Minibinder variants against a type 11 methyltransferase

The target was methyltransferase type 11 from Acidimicrobiales.

Target sequence: MGFYANRVLPPIIDRVLSTGHIKKHRSHVVPGASGTVVELGFGTGTNLEFYDPEAVTEVLAVDPATGARNRAAARISDFARPVRWVALDGERLPLEDASVDTVVAAFTLCTIPDVEAALAEARRVLKPSGQFRYLEHGLHPDPKVAVWQRRIEPVWKVLAGGCHLTRDADELVRAAGFDLVESEHHSMPGPRFSTALYEGVAIPA

Starting binder: QSPFDKLSESQKAEFRSVVEALIAGDDDAEDQLSAFWDRWAGKNPYVAYLASDAMFFYENGDYDDAEALLN

Predicted complex (target, then binder):
């Protein structure tokens, strides 16, 4: 059970967390957030440095890893606006309909078990004038690589799971009742299973 | 028993040849692995496990781990 989690997931995570390329892509997506922001998959707060504190009123943090809160403390303290932990997962947000200006997801939609439920909640809490902004790993545009991503995913479920690298973030967001107003795809250096990036900005349809 | 021990003798021989081609960097090794999958994965679920692991270790450059699948 732990064999693939120890051998497979750490290289993907290490590449994501250690590459300056990822900081560049965060800087394309995160600064556009404004008002009351829900951040799905807040983690250790690595997006905080990219928010514009003159545009953001507060950040409502969602993450299942309660241990990450201690590691986020310095970044939260350095951020000029309030950060509040509001939920453990995005599938059920303790927030009113149409109450937030922005939802941000970075490297989260690929790991949420019920991603459709999480996107439905994102759609529910967003104001009609709001935006969903995302940066995700996903299905590779080369069909030969995509075939292997699909082949590997069921095996990983059997062997204690991993990121759902076969998810198409654009299609998932669109199916949840959003119009994509920006959509870019990038290919990072490294293992082809984990190098497809989706950057997007979507608005309630 | 290892997943490799669950393969038929012809499947073992083919998988060994494919793993050796992957490690050697043969130009068609990925196509050989895909053909191995297409031929057997629907018939023996251990083929699916081994081919998936071989492809993953190959992509990460973990050739020692790929070779270990032959045990």
């Amino acid at each position: 059970m732990g064999f693939y989690a120890n051998r497979v997931l750490p290289p993907i995570i290490d590449r994501v967390l250690s590459t300056g390329h990822i900081k560049k892509h965060r800087s394309h997506v995160v600064p556009g957030a404004s008002g009351t922001v829900v951040e799905l998959g807040f983690g250790t707060g690595t997006n905080l440095e990219f928010y514009d504190p003159e545009a953001v009123t507060e950040v409502l943090a969602v993450d299942p890893a309660t241990g990450a809160r201690n590691r986020a403390a310095a970044r939260i303290s350095d951020f000029a606006r309030p950060v509040r932990w509001v939920a453990l997962d995005g599938e059920r947000l303790p927030l009113e309909d149409a109450s937030v200006d922005t939802v941000v997801a970075a490297f989260t939609l690929c790991t949420i078990p019920d991603v459709e439920a999480a996107l439905a909640e994102a759609r529910r809490v967003l104001k009609p004038s709001g935006q969903f902004r995302y940066l995700e790993h996903g299905l590779h545009p080369d069909p030969k690589v995509a075939v292997w991503q699909r082949r590997i995913e069921p095996v990983w479920k059997v062997l204690a799971g991993g990121c759902h690298l076969t998810r198409d973030a654009d299609e998932l967001v669109r199916a949840a009742g959003f119009d994509l107003v920006e959509s870019e795809h990038h290919s990072m250096p490294g293992p082809r299973f984990s190098t497809a990036l989706y950057e997007g900005v979507a608005i309630p349809a | 028993q290892s997943p490799f021990d669950k393969l038929s003798e012809s499947q073992k021989a083919e998988f060994r040849s494919v793993v050796e081609a992957l490690i050697a960097g043969d130009d068609d090794a990925e196509d050989q692995l895909s053909a191995f999958w297409d031929r057997w994965a629907g018939k023996n679920p251990y083929v699916a496990y081994l081919a998936s692991d071989a492809m993953f270790f190959y992509e990460n450059g973990d050739y020692d781990d790929a070779e270990a699948l032959l045990n």

All structures and outcomes here were predicted, and none rests on a binding measurement.

1. Glu59Asn scored far below the starting binder, which remained the template. The binder's Glu59 had rested against target Pro191, Arg192 and Phe193, pairing with the charge of Arg192 and hydrogen bonding to its backbone. Asparagine is shorter and neutral, so it probably could not hold that loop, and no reliable pose emerged.

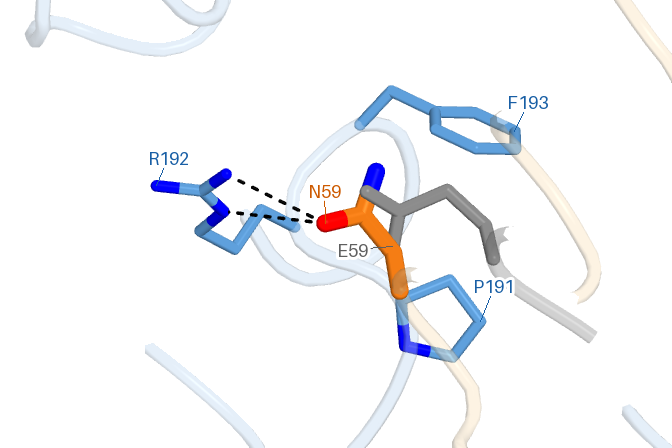
Glu59Asn beside target Pro191, Arg192 and Phe193, with the old side chain gray, the new one orange and target residues blue. Dashes in these pictures mark polar contacts in a single prediction; a bond that most other predictions lack is treated as absent in the text.

2. Leu33Met/Ser34Trp/Phe56Ile also scored far below the template. Binder Leu33 had contacted target Trp148, Ser34 had hydrogen bonded to target Arg151, and Phe56 had covered target Val8, Ile12 and Phe193. A bulky tryptophan may have crowded the interface, but the variant could not be placed confidently, and no mutation could be singled out.

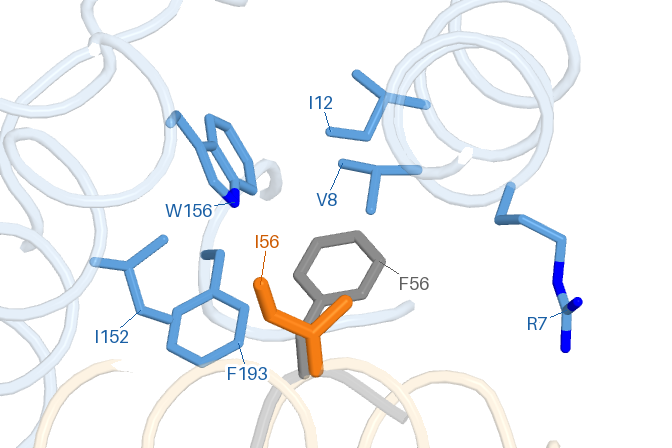
Phe56Ile, overlaid on the template's pose, near target Val8, Ile12, Ile152 and Phe193.

3. Ser34Asn/Asp53Ala/Asp65Asn scored about level with the template and was not kept. In a shifted pose, binder Asn34 hydrogen bonded to target Trp148 as well as Arg151. Position 53 left target Tyr4, while position 65 traded its salt bridge to target Arg7 for contact with that tyrosine. Gains and losses may have cancelled.

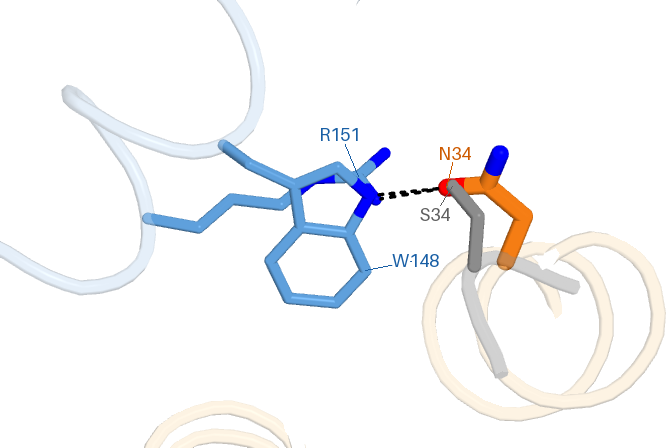
Ser34Asn with target Trp148 and Arg151.

4. Phe56Ile/Glu59Met, both in helix 3, scored far above the template and replaced it. Binder Ile56 exchanged target Val8 and Ile12 for Ile152 while keeping Phe193. Met59 lay along the target's Pro191 to Phe193 loop, without glutamate's polar bonds. Elsewhere, binder Ser34 gained a hydrogen bond to target Trp148, and Ser52 gained one to the backbone of target Arg151. The smaller isoleucine may have let the helices seat better, though this round did not separate the mutations.

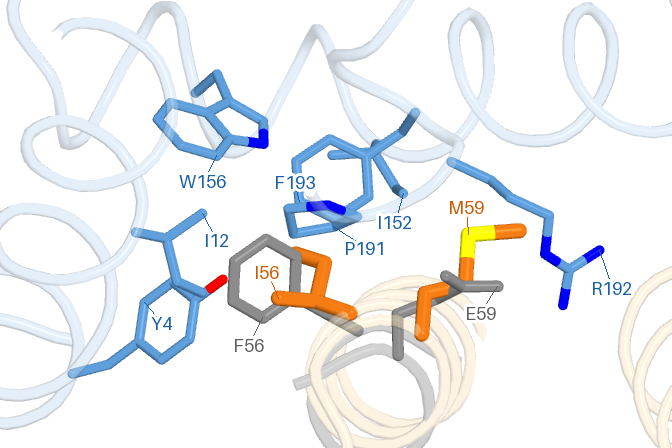
Phe56Ile/Glu59Met among target Ile12, Ile152, Pro191, Arg192 and Phe193.

5. Ala51Ser/Met55Val scored far below the new template. Binder Met55 had leaned on target Trp148, with Ala51 just brushing it. Valine has less reach and suits helices less well, and serine adds polarity beside the ring. Either could explain why no dependable pose was found.

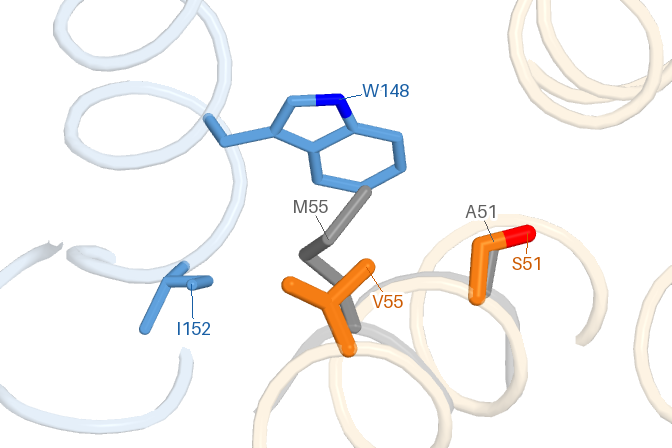
Ala51Ser/Met55Val, overlaid on the template's pose, by target Trp148 and Ile152.

6. With Ser34Asn/Asn60Phe/Ala66Leu, the binder scored below the template. Phe60 gave up a hydrogen bond to target Arg15 and spread across a hydrophobic target patch including Ile12, Val16, Trp156 and Phe193. Binder Asn34 kept the serine's hydrogen bonding partners, and Leu66 stayed off the interface. The contacts did not readily explain the drop.

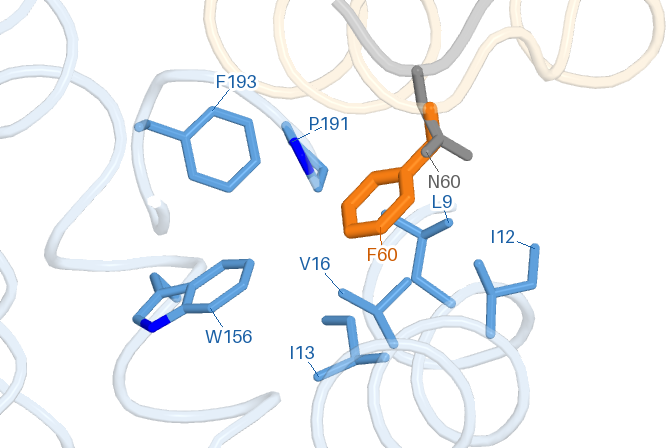
Asn60Phe amid target Leu9, Ile12, Val16, Trp156 and Phe193.

7. Met59Gln alone scored far below the template. Glutamine still met target Arg192 and Phe193 but lost Pro191, the pose moved, and the hydrogen bonds gained in round 4 disappeared. Like asparagine earlier, a neutral amide seemed a poor compromise, offering neither methionine's nonpolar surface nor glutamate's charge.

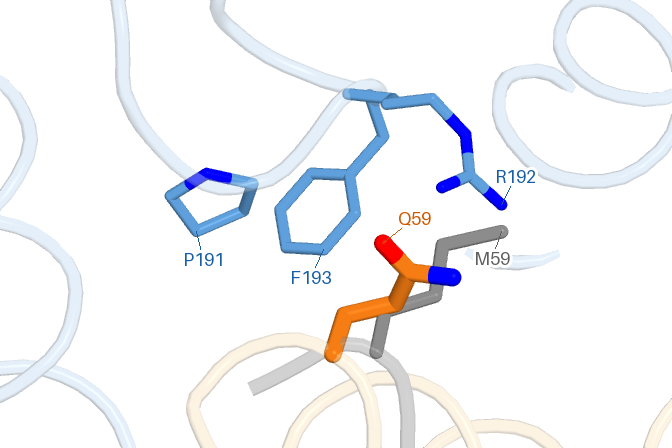
Met59Gln next to target Pro191, Arg192 and Phe193.

8. Asp31Leu/Asp53Ala scored below the template. The binder's aspartates had only grazed target Lys144 and Tyr4, respectively, and neither replacement made a lasting contact. The cost may have been indirect: the binder shifted, taking Ile56 off target Phe193 and Asn60 off target Pro191, and breaking the bond from Ser34 to target Trp148.

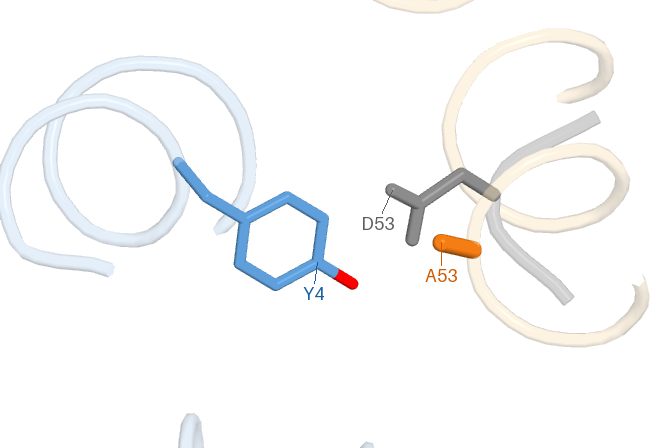
Asp53Ala near target Tyr4.

9. Glu30Asp/Ala51Val/Ala68Lys scored far below the template, with no trustworthy pose. Binder Glu30 in helix 2 had formed a salt bridge with target Arg192, which the shorter aspartate might struggle to reach. Valine also added bulk at position 51, beside target Trp148. Binder Ala68 had made no steady contact.

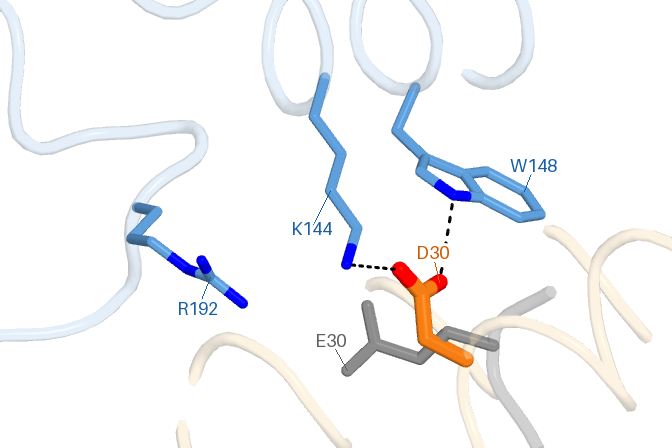
Glu30Asp with target Lys144, Trp148 and Arg192.

10. The pair Ile56Pro/Tyr58Met scored far below the template. Binder Ile56 had sat against target Ile152 and Phe193, whereas Tyr58 hardly reached target Arg192. Proline lacks the backbone hydrogen that a helix uses for bonding, so distortion of helix 3 was a plausible reason why the binder could no longer be placed reliably.

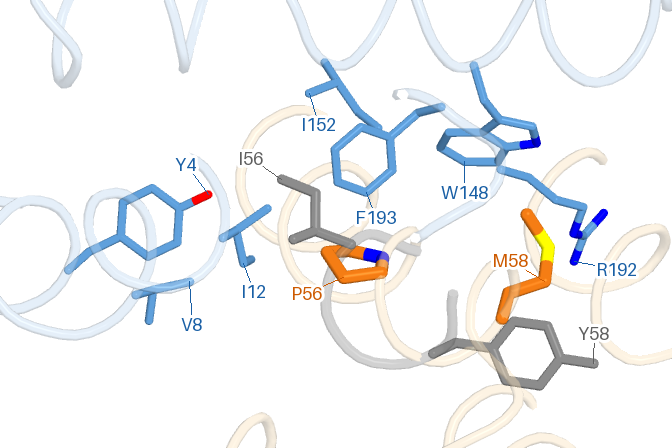
Ile56Pro/Tyr58Met, overlaid on the template's pose, near target Ile152, Arg192 and Phe193.

11. Ile56Met/Phe57Asp/Asn60His scored far below the template. These mutations altered the binder's contact with target Ile152 and Phe193, put a charge near nonpolar target Val8, and replaced the hydrogen bonding partner of target Arg15. The pose was too uncertain to show which mattered.

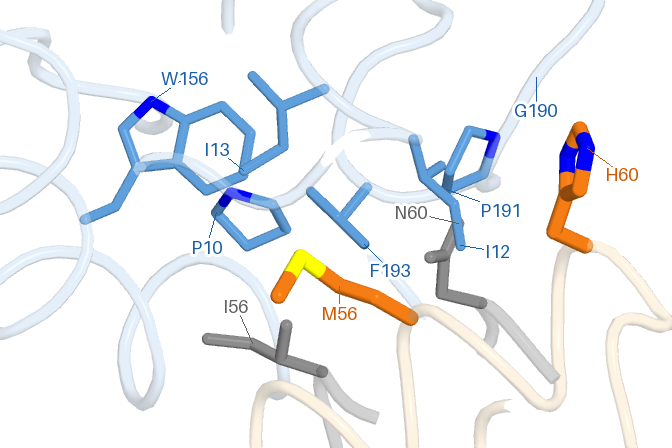
Ile56Met/Asn60His around target Ile12, Trp156, Pro191 and Phe193.

12. Glu30Asp/Phe57Asn likewise scored far below the template and gave no convincing pose. Shortening binder Glu30 again put its salt bridge with target Arg192 at risk. Binder Phe57 had only skimmed target Val8, but asparagine is a poor helix former and could have contributed too.

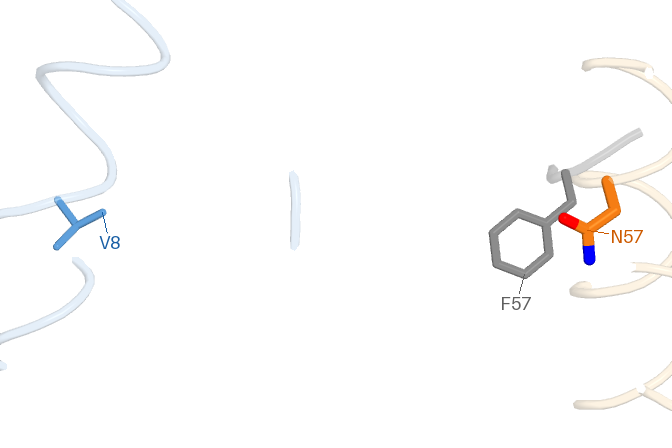
Phe57Asn beside target Val8.

13. The single mutation Met55Arg scored far below the template. The binder took a different pose, with Arg55 against target Thr66 and Leu88 instead of Trp148. A positive charge was probably hard to accommodate at the original site, between that ring and the nearby target Arg151.

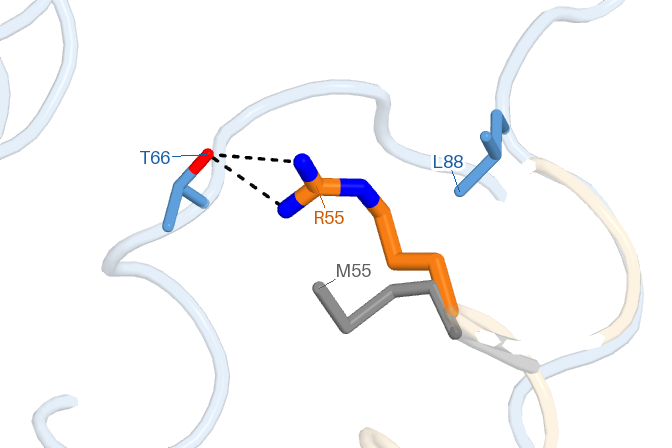
Met55Arg by target Thr66 and Leu88, with the old binder overlaid on the new pose.

14. Tyr49Ser/Ala51Met/Phe57Tyr scored far below the template. The original binder residues had made only glancing contact with target Val155, Trp148 and Val8, respectively, which did little to explain the loss of a credible pose. Every larger residue at position 51 had fared badly, hinting at limited room, but always alongside other mutations.

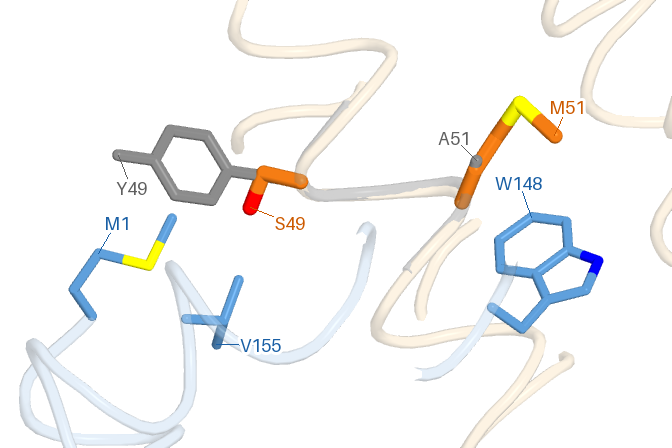
Tyr49Ser/Ala51Met, overlaid on the template's pose, near target Met1, Trp148 and Val155.

15. Asn60Met scored above the template and was carried forward. Binder Asn60 had hydrogen bonded to target Arg15 and touched Pro191, whereas methionine nestled among target Ile12, Arg15, Pro191 and Phe193. Nonpolar packing apparently outweighed the lost bond. A flexible chain may fit here better than the rigid phenylalanine of round 6, although that came with other mutations.

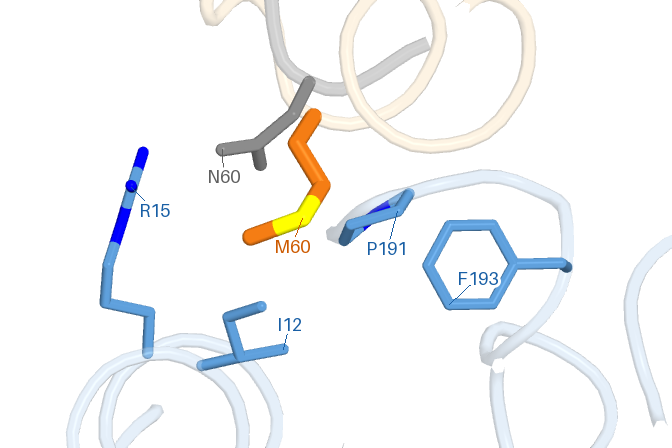
Asn60Met among target Ile12, Arg15, Pro191 and Phe193.

16. Glu30Phe/Tyr49Glu/Met59Val scored far below the updated template. Phe30 reached target Lys144, Trp148 and Phe193 but forfeited the salt bridge to Arg192. Val59, probably too short, lost methionine's hold on target Arg192 and Phe193, and Glu49 found no steady partner. Binder Ser52 also came away from target Arg151 and Ile152.

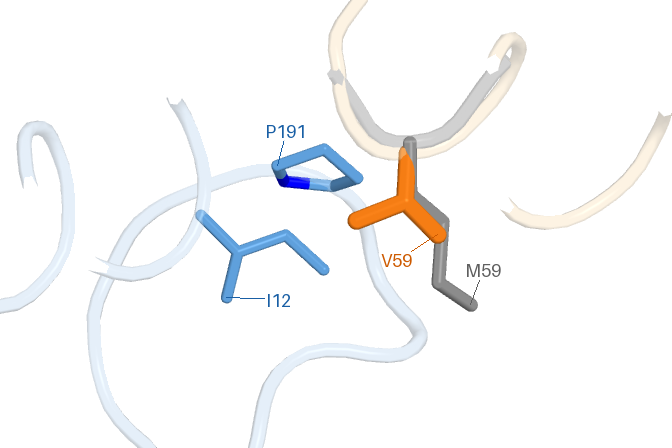
Met59Val near target Ile12 and Pro191, with the old binder overlaid on the new pose.

17. Asp53Leu/Met59Glu/Asp65Glu scored above the template and took its place. Leu53 settled onto target Val155, a nonpolar side chain that aspartate had scarcely reached. Glu59 restored the salt bridge and backbone hydrogen bond to target Arg192 while lying against Pro191 and Phe193. Binder Glu65 made no stable contact, and Met60 left target Phe193. Positions 53 and 59 were the likeliest contributors, but their effects were not separated.

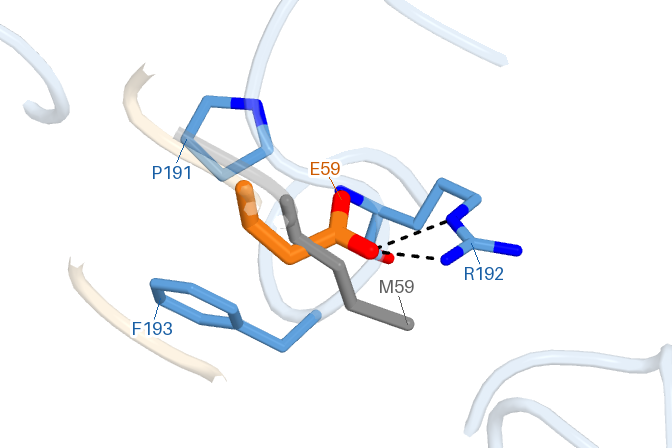
Met59Glu with target Pro191, Arg192 and Phe193.

18. Glu30Pro/Leu33His scored below the template. Proline removed a salt bridge to target Arg192. His33 still contacted target Trp148, though with a more polar surface than leucine's, and binder Ser34 lost its hydrogen bond to that tryptophan. Together these changes probably left helix 2 less well seated.

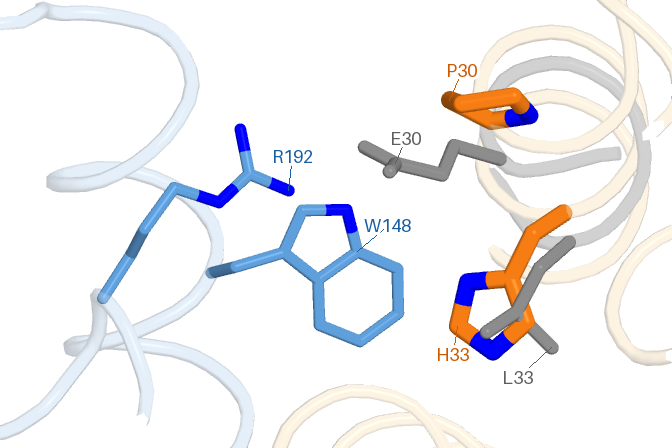
Glu30Pro/Leu33His beside target Trp148 and Arg192.

The best design was the template from round 17, which differed from the start by Asp53Leu/Phe56Ile/Asn60Met/Asp65Glu. It scored far above the starting binder, and its interface was predicted with confidence.

Final binder: QSPFDKLSESQKAEFRSVVEALIAGDDDAEDQLSAFWDRWAGKNPYVAYLASLAMIFYEMGDYDEAEALLN

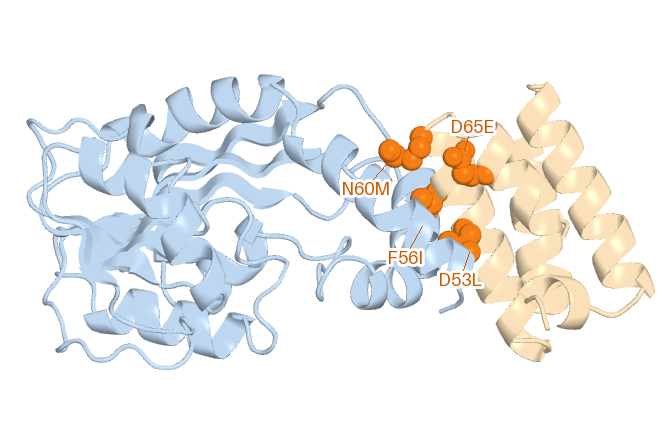
The final complex, with the target pale blue, the binder pale orange and side chains that differ from the start as orange spheres.

Against this target, the predictions favored a largely nonpolar face on binder helix 3: Leu53 on target Val155, Met55 on target Trp148 and Ile152, Ile56 on target Ile152 and Trp156, and Met60 on target Ile12, Arg15, Val16 and Pro191. Single mutations supported methionine at positions 55 and 60. From helix 2, binder Leu33 and Trp37 added hydrophobic cover for target Trp148.

Polar contacts framed this face. Binder Glu30 and Glu59 paired with target Arg192, Asp38 with target Arg151, and Asp62 with target Arg15, while the binder's small Ser34 and Ser52 supplied hydrogen bonds. Position 59 was predicted to do best with glutamate or methionine.

The clearest things to avoid were neutral amides at binder position 59 and arginine at 55. Less certainly, because the mutations came in groups, the predictions also disfavored replacing Glu30, enlarging Ala51, shortening positions 55 or 59 to valine, and putting proline in either interface helix.